Engineer: The target is a helix-turn-helix transcriptional regulator from Actinotignum urinale, possibly just one domain: MTSPLTPEQHVAWALARTVRSRREDLHMSQDDLAFSAGINRSTIQCLENAVSDLKTRVPANPRLHTLFKLADALDLTIGELLKDVEEAYGGPHASIDIEIRRNK

The starting binder is a nanobody: EVQLLESGGGLVQPGGSLRLSCAASGRPISTLLVAWFRQAPGKERELVSEIFLDGLIYYADSVKGRFTISRDNSKNTLYLQMNSLKPEDTAVYYCNALDPGGPNPEYYWGQGTLVTVSS

Co-folded model of the target and the binder:
């Protein structure tokens, strides 16, 4: 038996996968990334588990400044960091879905 | 595809202990976020305990110090050791897993196992 993720959870997991995969490619521990980015270790743990808080499972929603710190530490542009996040979001540029859902 | 099968539920007196098991198949349990949830009659399902990808463990305040979550990767099994049981622990306990890999992760659920703490 399964249940789907919410759109917010999909976005949070897309970011989590990117951060974890890139950090591992660079042979960085979570402590290494936290130090390099100037971000608390606990924030890195939460991000890689796609939550803002471990107790509530609220999907991660990092501040813009946090995203730039991560990108810098991971040697990525912000666009590279968020590529899969944008795809998971599906926003206005997913025009086929938007047209299907248009109310009128 | 992940499949989850719980066992170990039953009737126990207050102050007693039970150990729940959740056998996973389809994926190594070490690659999953794994958790126990419970649902008491007439209440919403609530998170009891979780093991995150990095091994960090969460416990709900109501069970902290009494329950211990663990996993045995060689048996692909998640456990919940429940000690000092109280009537308010009576619920159906569900094993839960999330496979964070791939583009469309999903939550997987077991069928549940009933724990009754009779006062």
């Amino acid at each position: 038996m399964t249940s789907p993720l919410t759109p917010e959870q999909h976005v949070a997991w897309a970011l989590a996968r990117t951060v974890r995969s890139r950090r591992e490619d660079l042979h960085m521990s979570q402590d290494d990334l936290a130090f390099s980015a100037g971000i608390n270790r606990s924030t890195i743990q939460c991000l890689e588990n796609a939550v803002s808080d471990l107790k509530t499972r609220v999907p991660a929603n990092p501040r813009l400044h946090t995203l730039f710190k991560l990108a810098d530490a991971l040697d990525l542009t912000i666009g590279e960091l968020l590529k899969d996040v944008e795809e998971a979001y599906g926003g206005p540029h997913a025009s086929i879905d938007i047209e299907i859902r248009r109310n009128k | 595809e992940v499949q989850l099968l719980e066992s170990g539920g039953g009737l126990v007196q207050p102050g007693g202990s039970l150990r729940l098991s959740c056998a996973a198949s389809g994926r190594p349990i070490s690659t999953l976020l794994v958790a126990w949830f419970r649902q008491a009659p007439g209440k919403e399902r609530e998170l009891v305990s979780e093991i995150f990808l990095d091994g960090l463990i969460y416990y709900a305040d109501s069970v902290k110090g009494r329950f211990t979550i663990s996993r045995d990767n060689s048996k692909n099994t998640l456990y919940l050791q429940m000690n000092s049981l109280k009537p308010e622990d009576t619920a159906v306990y569900y094993c839960n897993a999330l496979d964070p890999g791939g583009p469309n992760p999903e939550y997987y659920w077991g069928q549940g196992t009933l724990v009754t703490v009779s006062s």

Where does it sit?

Analyst: Numbering each chain sequentially, CDR3 lies along the target's N-terminus and helical Trp13. CDR2 meets target Gln45, Asn49 and a loop bearing Leu54, Lys55 and Arg57. All structures and binding changes here are computed, not measured.

Engineer: Is isoleucine in place of Leu98, with threonine in place of Asn104, an upgrade?

Analyst: No, a large predicted downgrade. Both are in CDR3, where Leu98 rests against target Trp13 and Asn104 has no lasting contact. The mutant cannot be placed reliably, and neither change can be blamed alone.

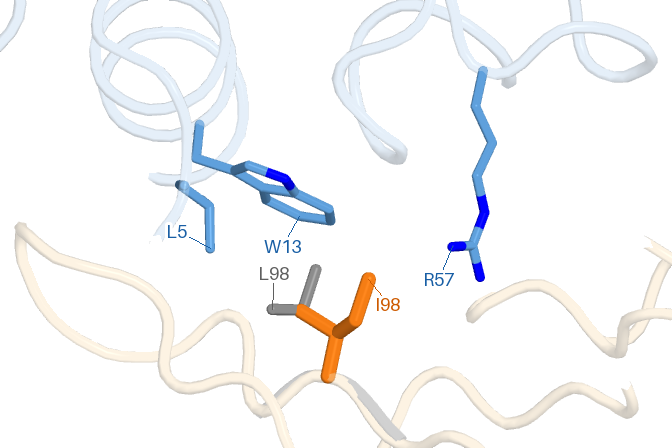
Isoleucine in place of Leu98, overlaid on the earlier pose by target Trp13, with the old side chain gray, the new orange and the target blue. Only one of the repeated predictions is pictured each time, with dashes for its possible hydrogen bonds; the text follows the consensus of the predictions, so the two can differ.

Engineer: How does tyrosine in place of Phe52 change affinity?

Analyst: Probably leaves it unchanged. This CDR2 ring still lies against target Asn49 and Leu54. The added hydroxyl hydrogen-bonds to the latter's backbone, perhaps only repaying the cost of shedding water.

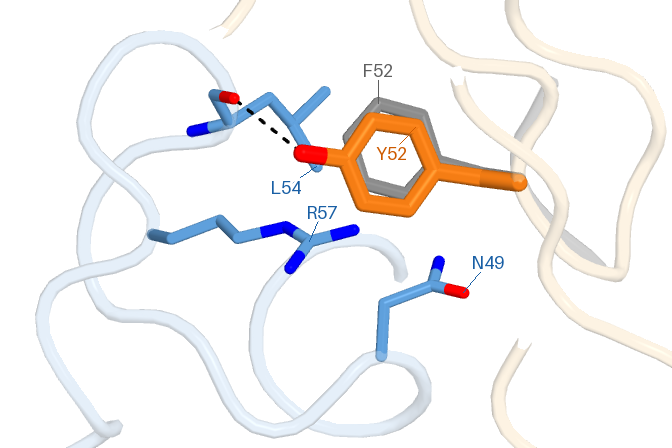
Tyrosine in place of Phe52, near target Asn49 and Leu54.

Engineer: Does the mutant with arginine in place of Tyr58 hold on more tightly?

Analyst: Seemingly not; its predicted grip loosens sharply. The CDR2 tyrosine leans on target Lys55, while the mutant has no dependable placement. Arginine may suffer from bringing positive charge beside that lysine.

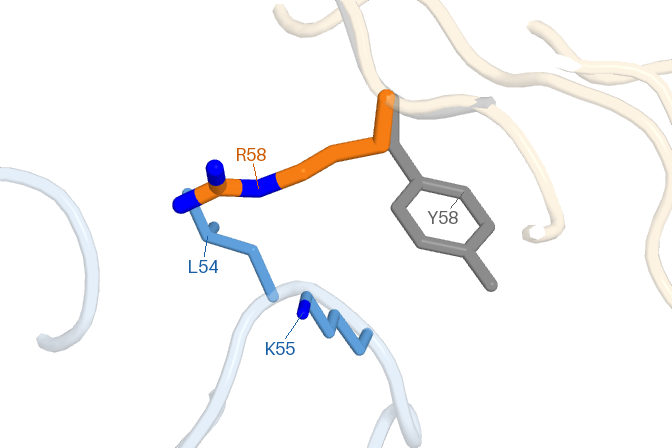
Arginine in place of Tyr58, overlaid on the earlier pose near target Lys55.

Engineer: Is tryptophan in place of Leu98 an upgrade?

Analyst: No, a steep predicted downgrade, with no trustworthy binding position. The space leucine fills beside target Trp13 may be too tight for a double ring.

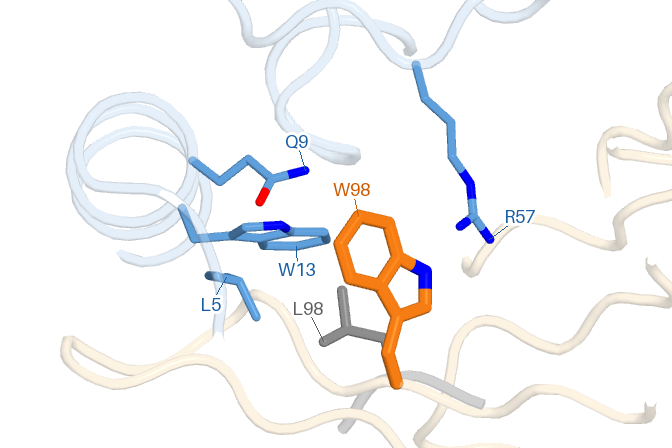
Tryptophan in place of Leu98, overlaid on the earlier pose near target Trp13.

Engineer: What does glutamate in place of Asp54 do to affinity?

Analyst: Probably raises it. This CDR2 residue trades a hydrogen bond to target Gln45 for packing and a salt bridge with target Arg20. The extra methylene plausibly supplies the reach, though it also nears the target's negative Glu24. This becomes the baseline.

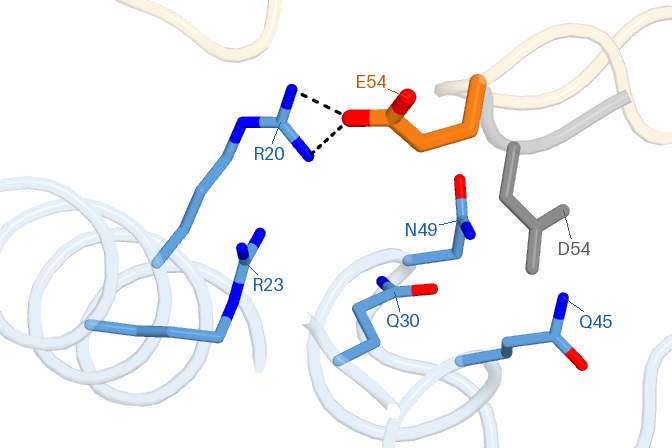
Glutamate in place of Asp54, near target Arg20 and Gln45.

Engineer: Does isoleucine in place of Leu98, on its own, tighten the hold?

Analyst: Seemingly not; the modelled grip is far looser. Isoleucine still touches target Trp13, but binder Glu54 swaps its Arg20 salt bridge for hydrogen bonds to target Gln30 and Asn49. Branching nearer the backbone may shift how this baseline sits.

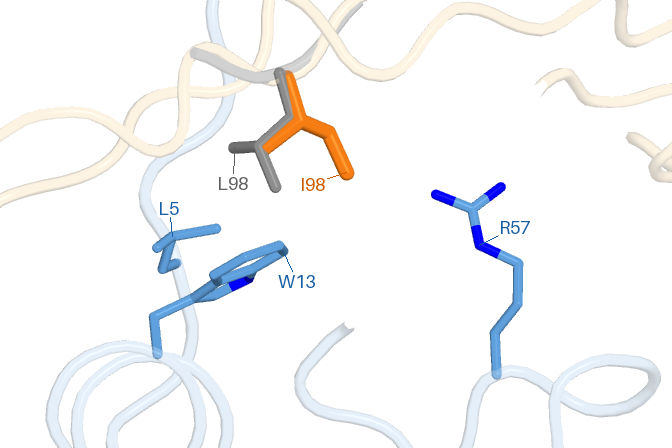
Isoleucine in place of Leu98, near target Leu5 and Trp13.

Engineer: Is arginine in place of Gly101, with tyrosine in place of Asn104, an upgrade?

Analyst: No, more of a predicted sidegrade, so the baseline stays. In CDR3, the glycine grazes target Arg17, and the arginine finds no stable partner. Position 104 only brushes target His10 either way.

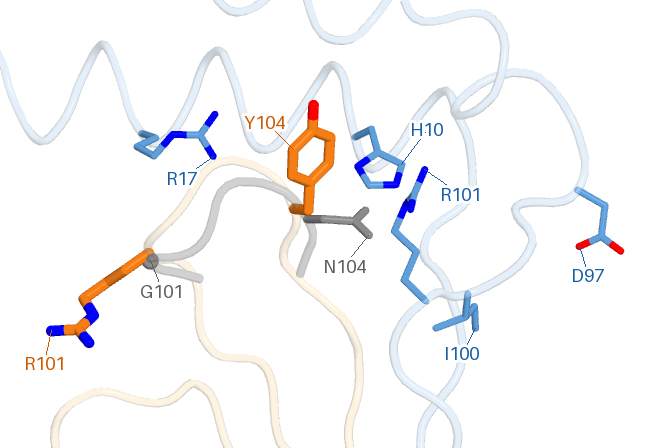
Arginine in place of Gly101 and tyrosine in place of Asn104, near target His10 and Arg17.

Engineer: How does asparagine in place of Leu33, with arginine in place of Gly101, change affinity?

Analyst: Probably raises it greatly. Position 33, in CDR1, gives up packing against target Trp13 and hydrogen-bonds to target Asn49, which binder Leu53 releases. Binder Arg101 now lies along target Arg20 and forms a salt bridge with target Glu24. Both new polar pairings may help, but neither change is isolated. Both enter the baseline.

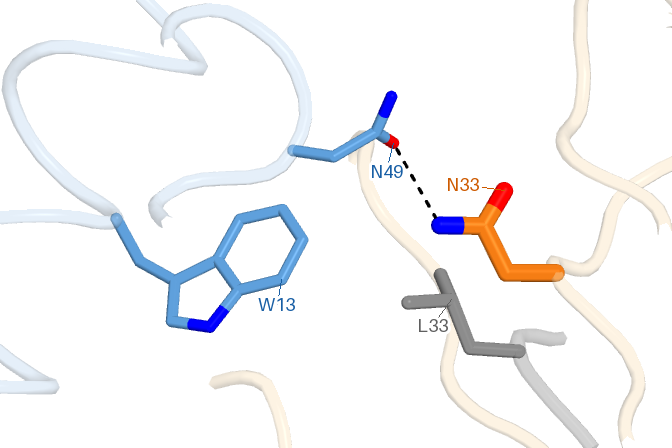
Asparagine in place of Leu33, near target Trp13 and Asn49.

Engineer: Does the mutant with leucine in place of Phe52 and glutamine in place of Tyr107 hold on more tightly?

Analyst: Seemingly not; its predicted grip weakens greatly. Leucine keeps target Asn49 but loses Leu54. Tyr107, in CDR3, pairs backbones with target Ser3 and nestles against Leu5 and Arg57, whereas glutamine merely skims target Thr2. Binder Trp109 also loses its backbone bond to target Met1. Removing either ring could be responsible.

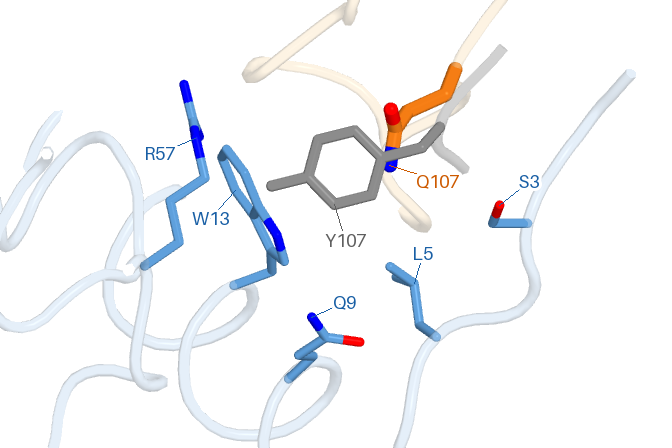
Glutamine in place of Tyr107, near target Ser3, Leu5 and Arg57.

Engineer: Is aspartate in place of Gly55 an upgrade?

Analyst: Yes, a predicted upgrade, and the new baseline. Neither residue at this CDR2 position keeps a target contact. Neighbouring Leu56 gains one with target Leu54, so the loop may settle differently, but the contacts don't really explain the gain.

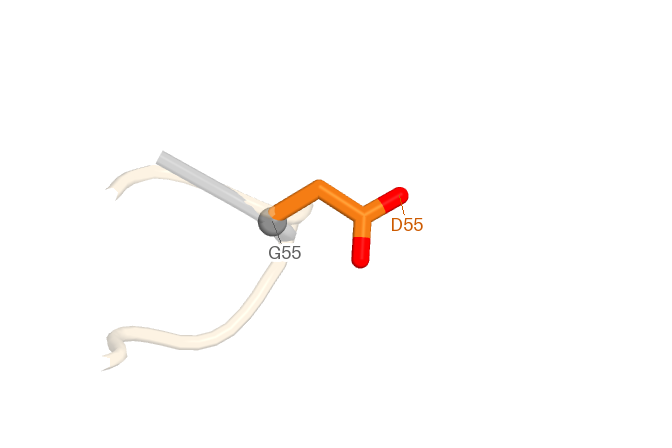
Aspartate in place of Gly55, with no target residue close enough to draw.

Engineer: How does arginine in place of Leu98 affect affinity?

Analyst: Probably lowers it a lot. Arginine keeps the contact with target Trp13 and hydrogen-bonds to the backbone of target Asn49, but presses against the target's like-charged Arg57. Binder Glu54 also loses a salt bridge with target Arg23. Repulsion and bulk plausibly outweigh the new bond.

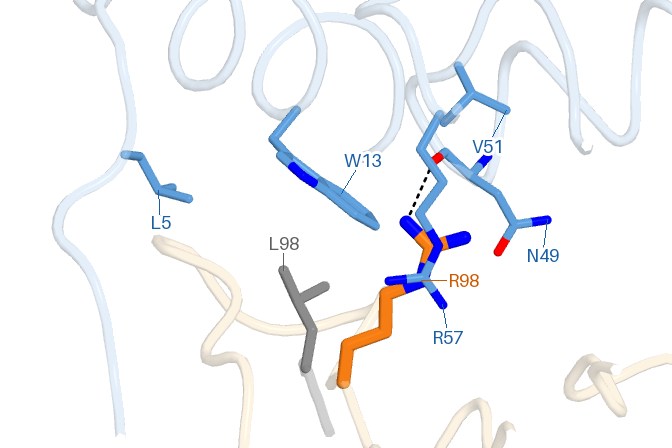
Arginine in place of Leu98, near target Trp13, Asn49 and Arg57.

Engineer: Do arginine in place of Tyr58 and tryptophan in place of Tyr108 tighten the grip?

Analyst: Seemingly not; it is predicted to loosen badly. In the baseline, Tyr58 covers target Leu54 and Lys55, and CDR3's Tyr108 touches target Thr2. The mutant has no reliable placement. Arg58 fares as poorly alone, so the tryptophan's effect is unknown.

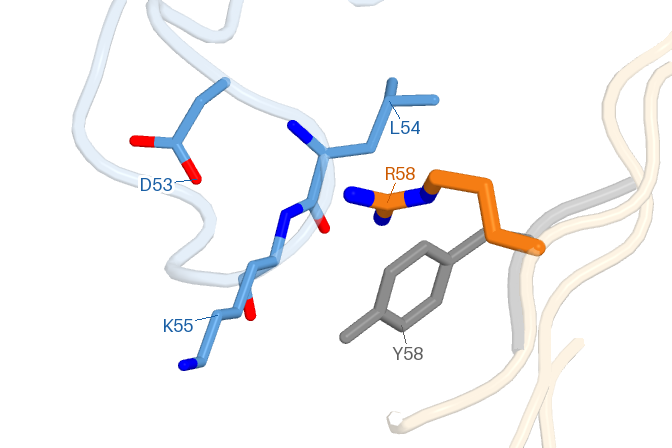
Arginine in place of Tyr58, overlaid on the earlier pose near target Leu54 and Lys55.

Engineer: Is aspartate in place of Glu50 an upgrade?

Analyst: No, a predicted downgrade. This CDR2 acid keeps its salt bridge with target Arg57, but binder Phe37, Asn96 and Tyr107 all lose that arginine, while Phe52 picks it up. The shorter acid may pull it out of its cradle.

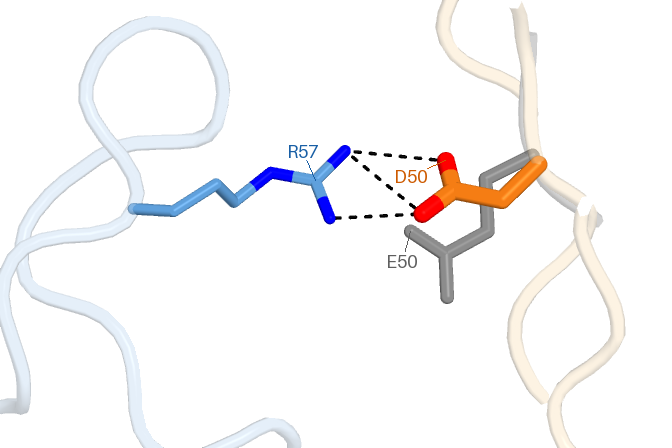
Aspartate in place of Glu50, beside target Arg57.

Engineer: How does lysine in place of Glu106 change affinity?

Analyst: Probably leaves it unchanged. Either side chain at this CDR3 position rests against target Thr2, suggesting that charge matters little here.

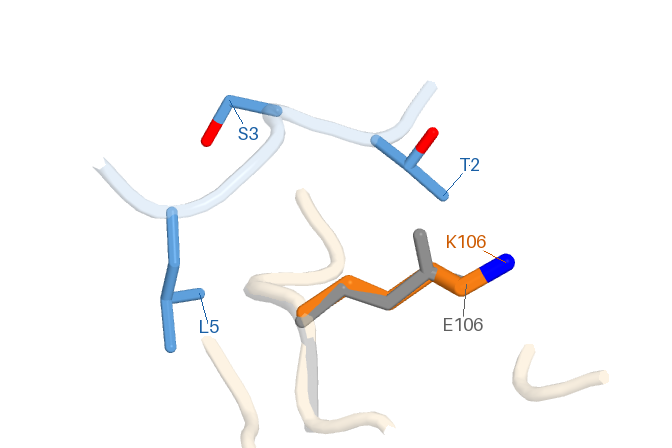
Lysine in place of Glu106, near target Thr2.

Engineer: Does the mutant with glycine in place of Ala35 and tryptophan in place of Pro100 hold on more tightly?

Analyst: Seemingly not; its computed grip is much weaker, and its placement uncertain. Ala35, in CDR1, grazes target Arg57, and Pro100, in CDR3, sits against target Trp13. Added bulk or lost rigidity could matter, but the changes cannot be separated.

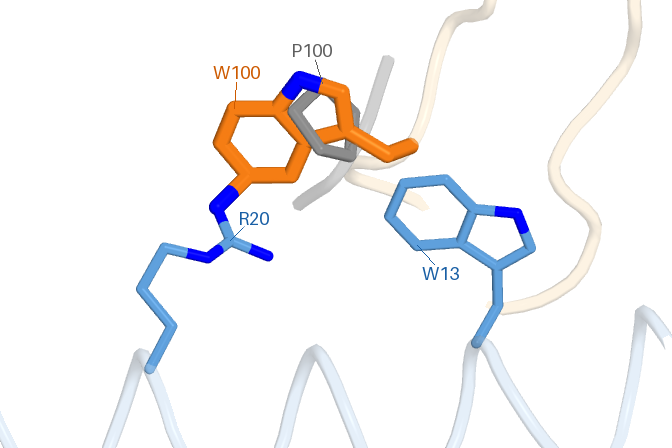
Tryptophan in place of Pro100, near target Trp13 and Arg20.

Engineer: Is isoleucine in place of Leu98, with histidine in place of Tyr108, an upgrade?

Analyst: No, a predicted sidegrade. Isoleucine maintains the contact with target Trp13, and histidine the one with target Thr2. Isoleucine's earlier cost therefore seems to depend on context, whether the newer baseline or the histidine.

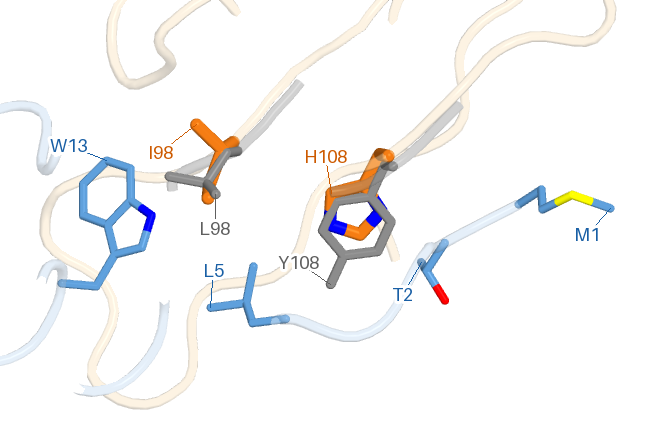
Isoleucine in place of Leu98 and histidine in place of Tyr108, near target Thr2 and Trp13.

Engineer: Which design comes out best?

Analyst: The baseline carrying Asn33, Glu54, Asp55 and Arg101, predicted to bind far better than the start: EVQLLESGGGLVQPGGSLRLSCAASGRPISTLNVAWFRQAPGKERELVSEIFLEDLIYYADSVKGRFTISRDNSKNTLYLQMNSLKPEDTAVYYCNALDPRGPNPEYYWGQGTLVTVSS

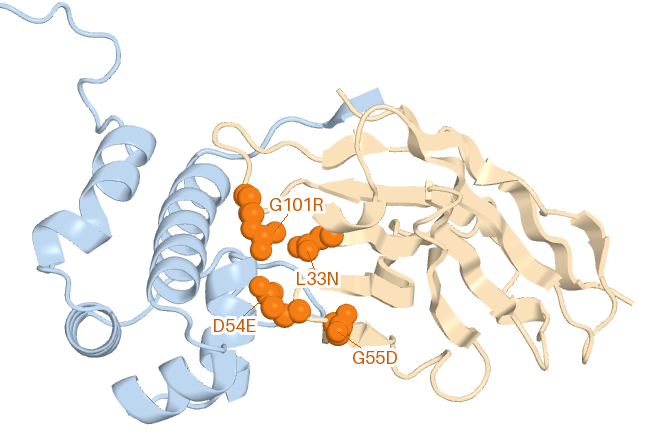
The final complex, with the target pale blue, the binder pale orange and changed side chains as orange spheres.

Engineer: What does this target want from a binder?

Analyst: The predictions favor long acids: Glu50 for target Arg57, and Glu54 for target Arg20 and Arg23. They favor Asn33 and Arg101 together, facing target Asn49 and Glu24, and Asp55 for unclear reasons.

The best design also keeps compact, nonpolar Leu98 and Pro100 against target Trp13, aromatic rings at binder positions 52 and 58 along the target's Leu54 loop, and Tyr107 and Trp109 pairing backbones with the target's N-terminus. Binder position 106 tolerates either charge.

The predictions argue against arginine at binder positions 58 or 98, beside the target's positive residues, as well as tryptophan at 98, a shorter acid at 50, and removing the rings at 52 and 107 together.